Client: Which surface of the target does this binder cover?

Consultant: An exposed beta strand and the neighbouring helix of a RidA family protein from Epibacterium ulvae. All structures and binding outcomes here are computational predictions, not measurements.

Client: Here is the target: MKISRQQIVAYVSVRFSGGSSGEQTEAVLQIMKQALEGAGSSMEKVVKVTIYVTDAAHFGPVNEVYERYLSALYPVRSLIAVDAWPLPFDVEIDCIAEV

And the starting 94-residue minibinder: VEVTIQVGGKYKIRIVGEPVRTPDGKLRLQITVEIEEFDEDGEPIREAERTIIVSRDEIPKVERFIREILAEFDDEDAERLAAVALALIRKLLQ

Folding the sequences together gives this model.
Amino acid sequence: MKISRQQIVAYVSVRFSGGSSGEQTEAVLQIMKQALEGAGSSMEKVVKVTIYVTDAAHFGPVNEVYERYLSALYPVRSLIAVDAWPLPFDVEIDCIAEV
Amino acid sequence: VEVTIQVGGKYKIRIVGEPVRTPDGKLRLQITVEIEEFDEDGEPIREAERTIIVSRDEIPKVERFIREILAEFDDEDAERLAAVALALIRKLLQ
Repeated sequence: MKISRQQIVAYVSVRFSGGSSGEQTEAVLQIMKQALEGAGSSMEKVVKVTIYVTDAAHFGPVNEVYERYLSALYPVRSLIAVDAWPLPFDVEIDCIAEV
Repeated sequence: VEVTIQVGGKYKIRIVGEPVRTPDGKLRLQITVEIEEFDEDGEPIREAERTIIVSRDEIPKVERFIREILAEFDDEDAERLAAVALALIRKLLQ
């Protein structure tokens, strides 16, 4: 374990396509949880979240699912609608977590 | 699905899982794992990318696949990423 305290962070990015935006968000967050735990972290150690959606209409459904996973300990969050890019996903969630 | 993970600064792993239909008509999962190694200045040193196509009952084949890819990187941080990659792929195959 090398020494700079800031060098022990995890960056996780998950993209998912198919299904409703709520179902995609559920899948993304479950995968992110597994990745963080495998890396020696946890959802409770997340300090920043960035959420990308392909349409602002998805904000509501995405938010409903998101809140179930990151309950009262609310990390800094950005929620970004990306316009009609040729992207293979409707929802992407990136996070930074302490290990 | 696509997952990218970086823990600390030395390695980045990207895992892509896609359903594919093989010529025998079966629906399988195509798994691509890409690993990129960086030096202390953040410059890329080397990269490995491997692809396998599996059914959900072939987890031991995936385990060998991941261990073989990461054997090229021969250090403790790469071993940690192998464990993460395996856990994620087991979840995707369920």

How do they meet?

Consultant: The binder's first strand pairs with the target's: Glu2, Thr4, Gln6 and the loop residue Gly8 form backbone hydrogen bonds with target Arg15, Ser13, Tyr11 and Val9, respectively. The binder's second helix rests against the target helix. This design is our first reference, and any variant that outranks the reference replaces it.

Client: What does T4I+L88T do?

Consultant: It ranks higher and becomes the reference. Ile4 keeps the backbone bond to target Ser13. Leu88 lay against target Gln34 and Ala35, whereas the smaller Thr88 only grazes Ile31 and Ala35. Binder Ile5, Arg80 and Lys91 gain contacts with target Val12, Ala39 and Gln30, respectively. The surfaces may settle closer, but neither substitution can be credited alone.

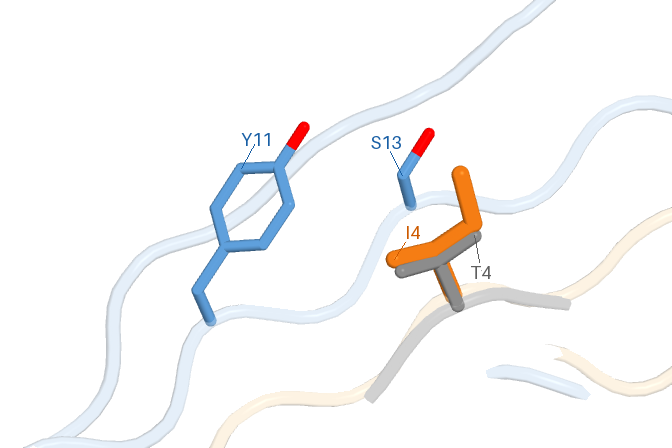
T4I beside target Tyr11 and Ser13, with the old side chain gray, the new one orange and target residues blue. The close-ups each come from a single predicted structure, whose polar contacts are dashed; a bond that most other predictions lack is treated as absent in the text.

Client: And Q6L+L92F?

Consultant: The modelled interaction gets far weaker. The strand pairing slips: Leu6 bonds to target Val9 instead of Tyr11, Ile4 moves from target Ser13 to Tyr11, and Glu2 loses its backbone bond. In the helix, Phe92 loses leucine's contact with target Ile31. Either substitution could cause the shift.

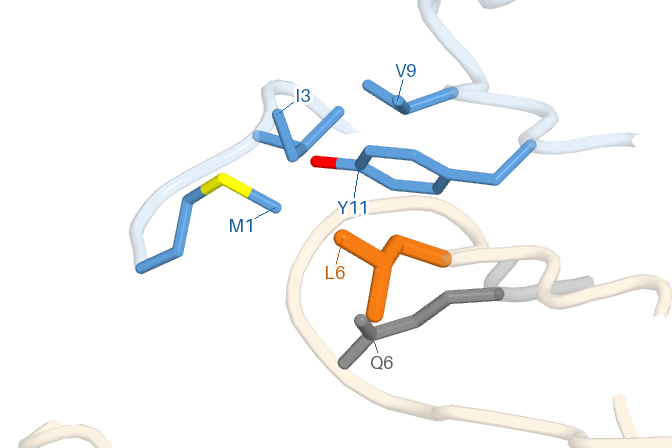
Q6L with target Met1, Ile3, Val9 and Tyr11.

Client: How does E2D+V3N+I4V+V7F fare?

Consultant: It ranks far worse, with no reliable placement on the target. All these substitutions lie in the pairing strand. Polar asparagine may suit target Val14 poorly, and phenylalanine may crowd the space near target Ala10, but their effects cannot be separated.

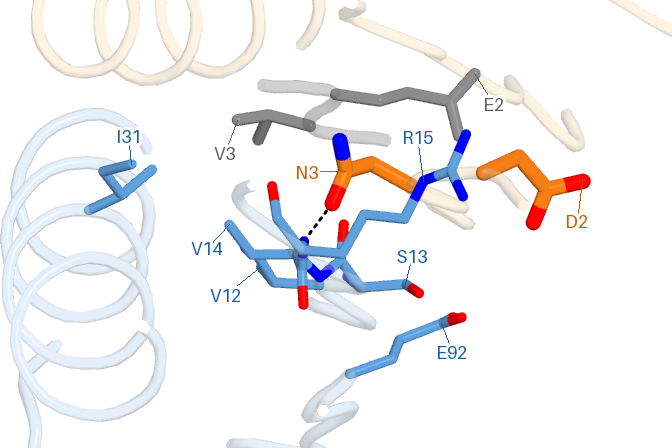
V3N and E2D near target Val12, Ser13, Val14 and Arg15.

Client: What about Q6K alone?

Consultant: It is predicted to be neutral, so the reference stays. Lys6 preserves the backbone bond to target Tyr11 and adds contact with that residue. Apparently one long, flexible, polar side chain can stand in for another here.

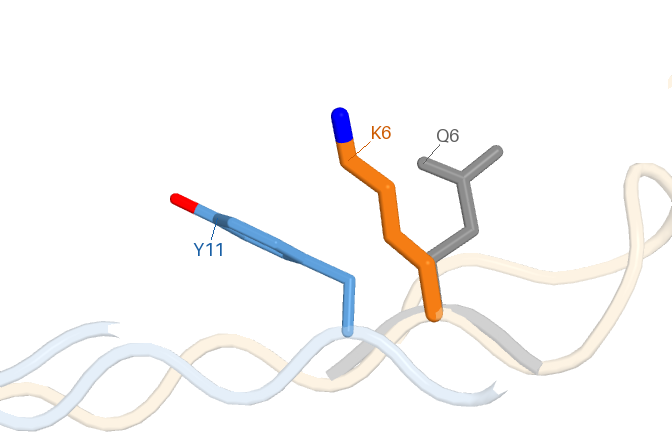
Q6K next to target Tyr11.

Client: And Q6K+D77L+V84S+K91Q?

Consultant: That ranks lower. Lys6 behaves as before, Leu77 brushes target Gly38, and Gln91 keeps only the hydrogen bond to target Gln30. Ser84 abandons valine's contacts with target Gly38 and Ala39 and bonds to the backbone of Gln34. Losing that nonpolar fit is a plausible cost, though it is not isolated.

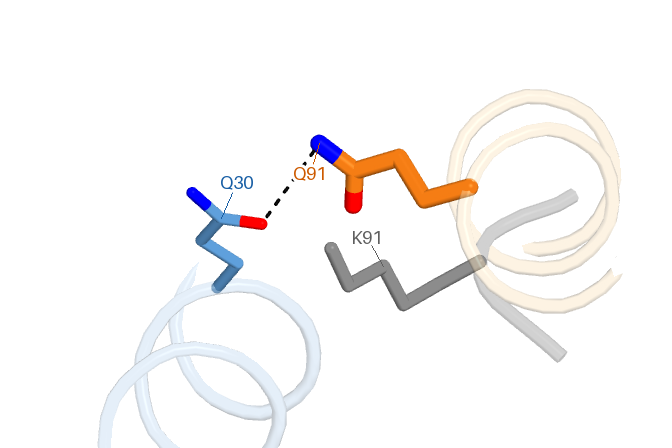
K91Q by target Gln30, with the old binder laid onto the new pose.

Client: What happens with E2P+L92I?

Consultant: It is predicted to bind far worse, and no convincing complex emerges. Proline lacks the amide hydrogen used in strand pairing and the charge that let Glu2 form a salt bridge with target Arg15. That makes it the likelier cause, although changing Leu92, which touched target Ile31, may contribute.

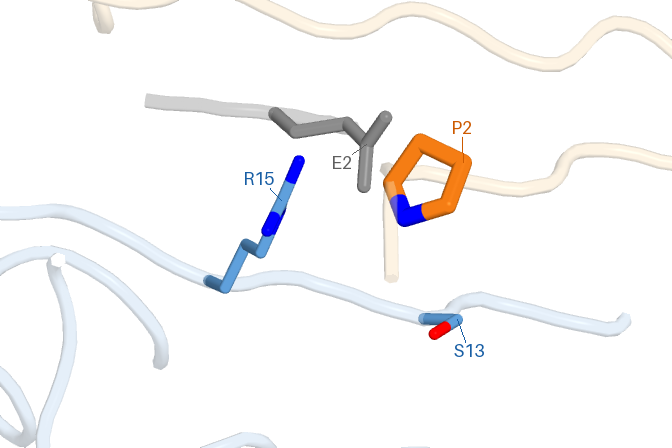
E2P with target Ser13 and Arg15.

Client: And V84F?

Consultant: This substitution is predicted to be strongly deleterious. Val84 sat against target Gly38 and Ala39; Phe84 meets Ala35 instead, while binder Ile5 and Leu92 lose target Ala35 and Ile31. Glycine and alanine let helices approach closely, so a large ring probably wedges them apart.

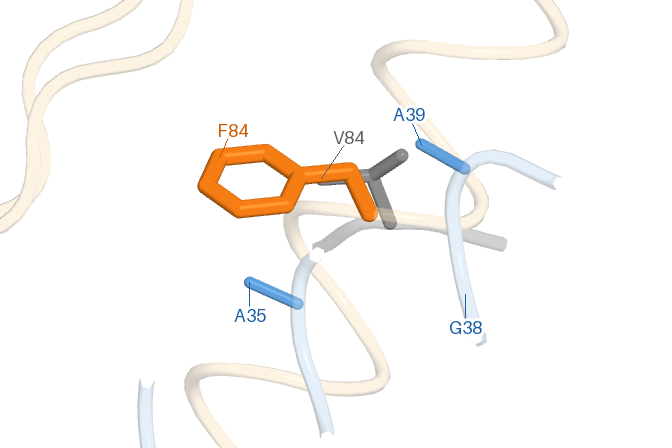
V84F facing target Ala35, Gly38 and Ala39.

Client: How about G8P+K91Q?

Consultant: The modelled interaction gets weaker. Pro8 touches target Val9 and Tyr11 but gives up glycine's backbone bond to Val9. Gln91 still reaches target Gln30 and Ile31, though not Gln34. The missing backbone bond may be the greater loss.

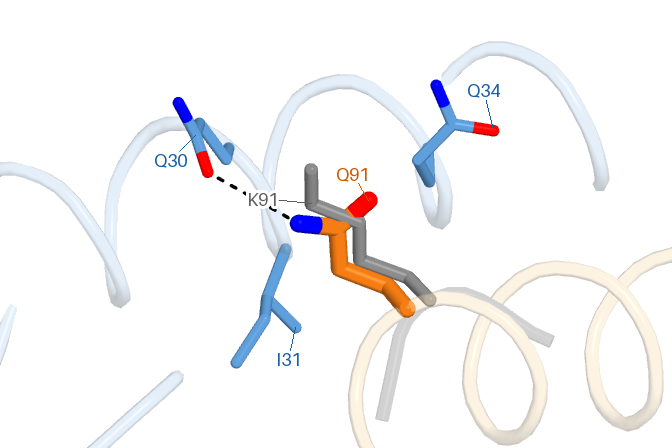
K91Q with target Gln30, Ile31 and Gln34.

Client: What does E2D do by itself?

Consultant: It ranks about the same and is not kept. The shorter Asp2 retains the backbone bond and still touches target Arg15, but without the salt bridge, which suggests that bridge is dispensable.

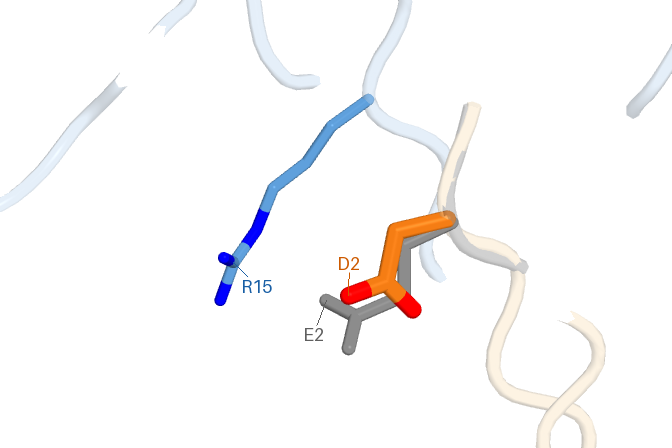
E2D beside target Arg15.

Client: And E2A+V3Y+R80Y+K91R?

Consultant: It ranks far lower. The binder shifts: Ala2 scarcely reaches target Arg15, Tyr3 spans target Val14 and Ile31, Tyr80 moves from target Ala39 to Gly38, and Arg91 extends to target Ala27. Ile4 loses its backbone bond to target Ser13. Tyrosine's bulk at position 3 might displace the strand, but the other substitutions could share the blame.

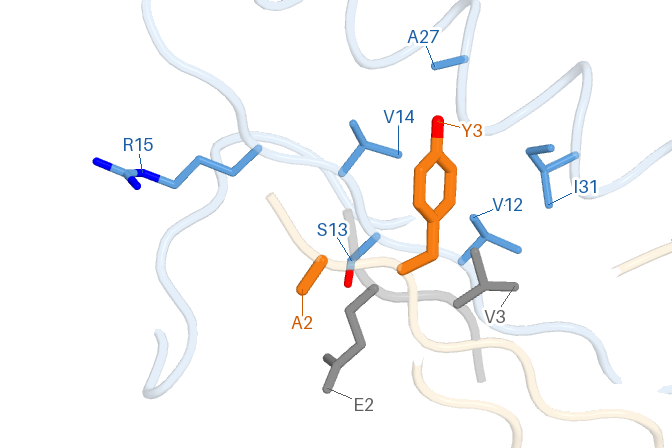
V3Y and E2A near target Ser13, Val14, Arg15 and Ile31.

Client: What comes of E2I+I5M+Q6E+R80Y?

Consultant: Predicted binding is much worse, and the binder's position becomes uncertain. The replaced residues touched both the target's strand and its helix, with Ile5 bridging target Val12 and Ala35. Without dependable new contacts, the cause stays open.

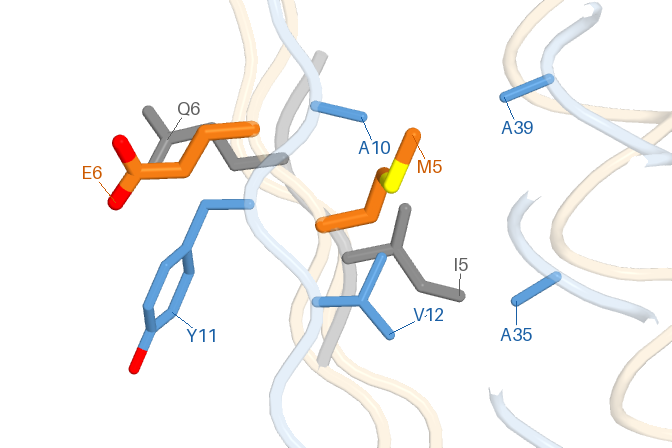
I5M and Q6E with target Ala10, Tyr11, Val12, Ala35 and Ala39.

Client: And V3K?

Consultant: It ranks far worse, with no well-defined docking. Val3 lay against target Val14, so lysine probably brings a charge into a nonpolar spot where nothing compensates for it.

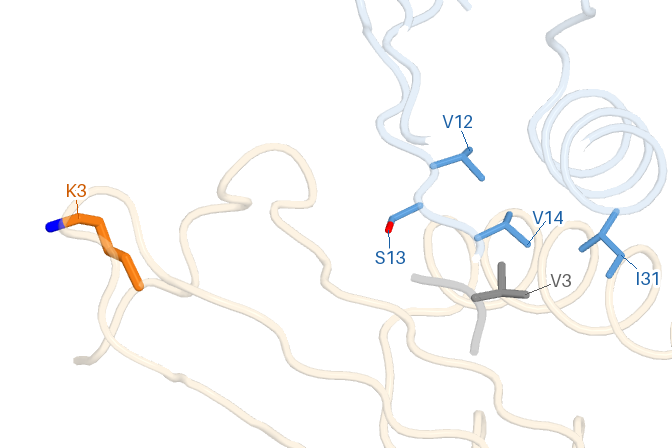
V3K laid onto the earlier design's pose, near target Val12, Ser13, Val14 and Ile31.

Client: How does A83V+L92V compare?

Consultant: The ranking is essentially unchanged, and the reference stands. Val83 sits more firmly against target Gly38, but Val92 nearly loses target Ile31 and binder Arg80 leaves target Ala39. Gains and losses may cancel.

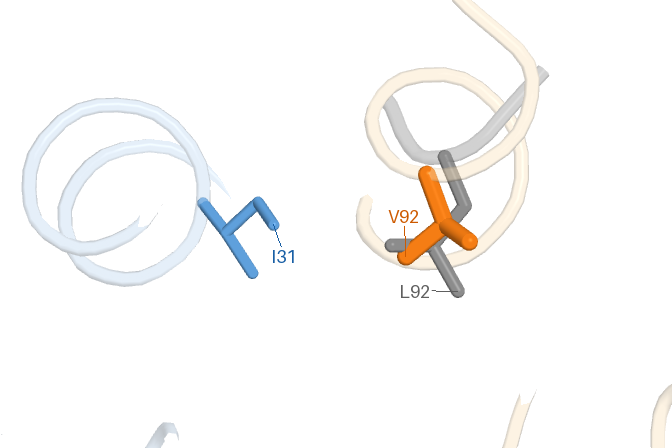
L92V beside target Ile31.

Client: What about Q6V?

Consultant: It is predicted to bind worse. Val6 keeps the backbone bond and lies against target Tyr11, just as lysine did, so the contacts don't explain the drop. A longer, polar side chain may suit this position better.

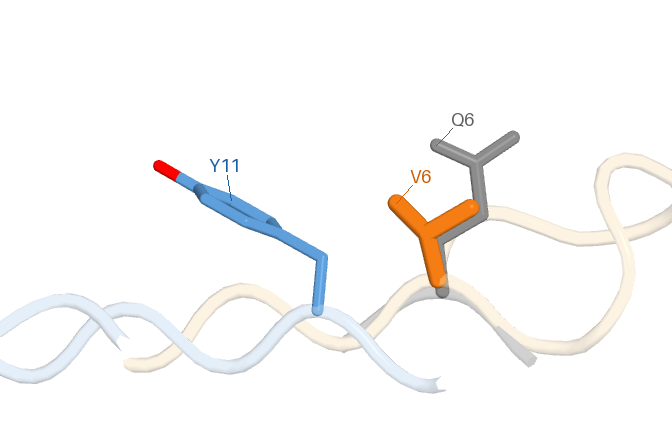
Q6V next to target Tyr11.

Client: And V1W+Q6V?

Consultant: The modelled interaction gets much weaker. Trp1 meets target Phe16 as valine did, Val6 still pairs with target Tyr11, and binder Lys91 loses target Ile31. Since Q6V alone costs less, tryptophan seems to add a penalty, perhaps through its size.

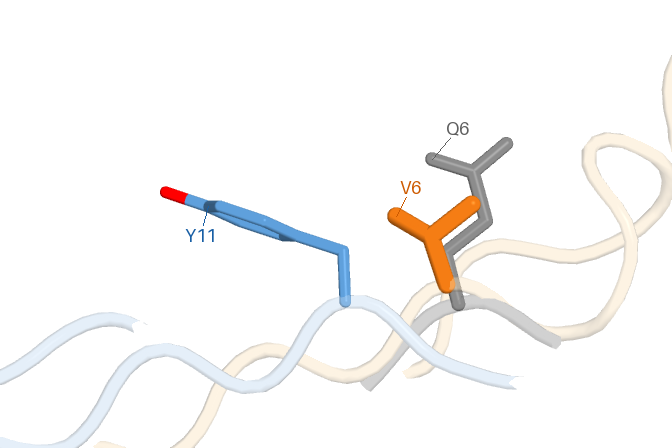
Q6V with target Tyr11.

Client: What does K91Q do alone?

Consultant: It is predicted to be beneficial and joins T4I+L88T in the reference. Gln91 lies against target Gln30, Ile31 and Gln34 without lysine's hydrogen bond to Gln30, and binder Arg80 loses target Ala39, so the contacts don't account for the gain. The result does suggest that the earlier variants containing K91Q suffered from their other substitutions.

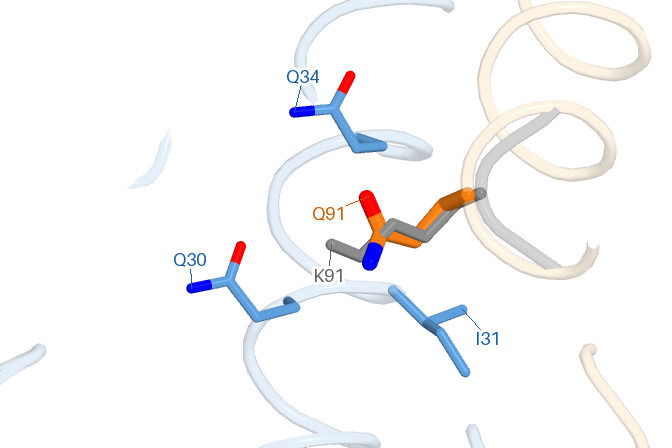
K91Q among target Gln30, Ile31 and Gln34.

Client: And I5V+K61R+L70F+A83N?

Consultant: The modelled interaction gets stronger, making this the reference. Val5 keeps target Val12 but releases Ala35, and Asn83 stays against target Gly38. Arg61 and Phe70, in the first helix, have no lasting target contact. Binder Val7 now meets target Ala10 and Arg80 hydrogen-bonds to the backbone of target Ala39, while Val3 loses target Ile31. The gain belongs to the set as a whole.

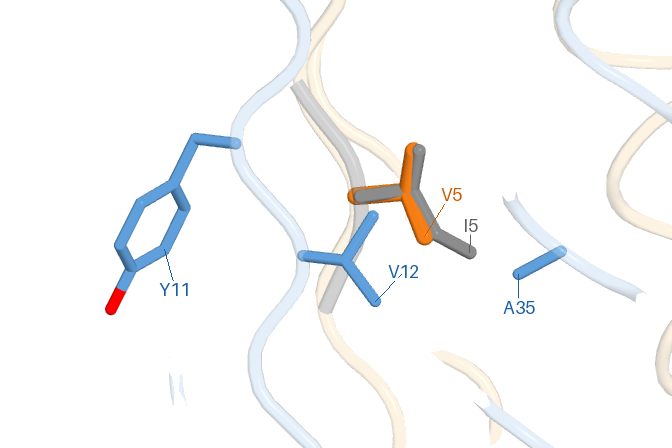
I5V with target Tyr11, Val12 and Ala35.

Client: What about V84Q+A87L?

Consultant: It ranks far lower. Gln84 keeps target Ala35 and Gly38 but loses Ala39, and Leu87 only skims target Gln34, where alanine sat snugly. Binder Arg80 loses its hydrogen bond, and Gln91 loses packing against target Gln30 and Gln34. The larger side chains probably hold the helices apart.

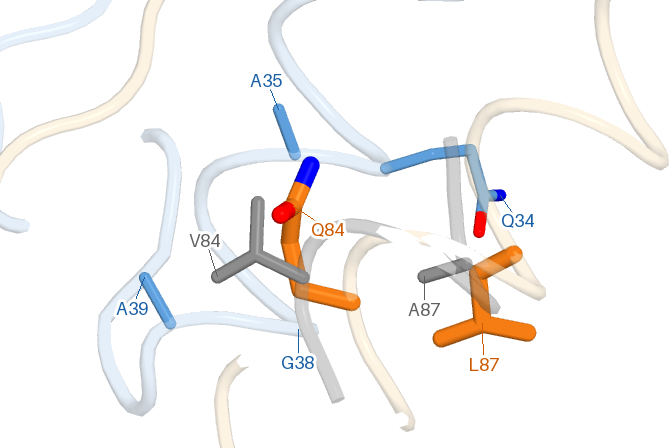
V84Q and A87L facing target Gln34, Ala35, Gly38 and Ala39.

Client: Which design is best overall?

Consultant: The one carrying T4I+I5V+K61R+L70F+A83N+L88T+K91Q. It ranks far better than the start, and its interface is confidently predicted. Its sequence is: VEVIVQVGGKYKIRIVGEPVRTPDGKLRLQITVEIEEFDEDGEPIREAERTIIVSRDEIPRVERFIREIFAEFDDEDAERLANVALATIRQLLQ

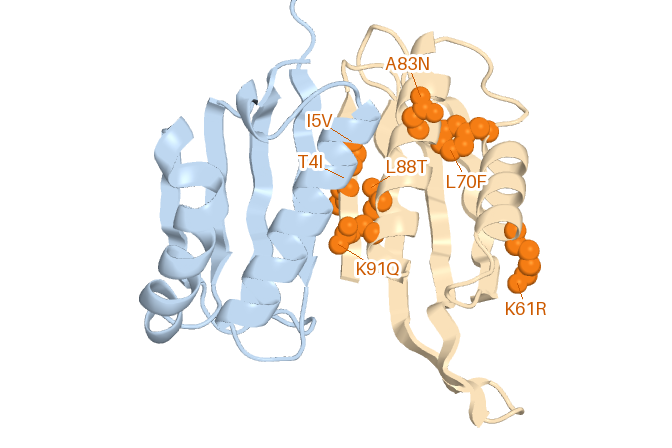
The whole final complex, with the target pale blue, the binder pale orange and side chains that differ from the start as orange spheres.

Client: So what does this target want from a binder?

Consultant: The predictions favor a strand held in register, with binder positions 2, 4, 6 and 8 bonded to the backbone of target Arg15, Ser13, Tyr11 and Val9. Position 2 accepts glutamate or aspartate, and position 6 does better with glutamine or lysine than with valine. Valines at 1, 3, 5 and 7 provide compact nonpolar partners for target Phe16, Val14, Val12 and Ala10.

They also favor a closely fitting helix, with Val84 against target Ala35, Gly38 and Ala39, and small residues at 87 and 88. Arg80 reaches target Ala39 at one end. At the other, Gln91, preferred to lysine, covers target Gln30, Ile31 and Gln34, with Leu92 alongside.

The clearest things to avoid are lysine at position 3 and a large ring at 84. Combined substitutions also argue, less firmly, against proline at the pairing positions, polar residues at 84, and extra bulk at 1, 3 or 87.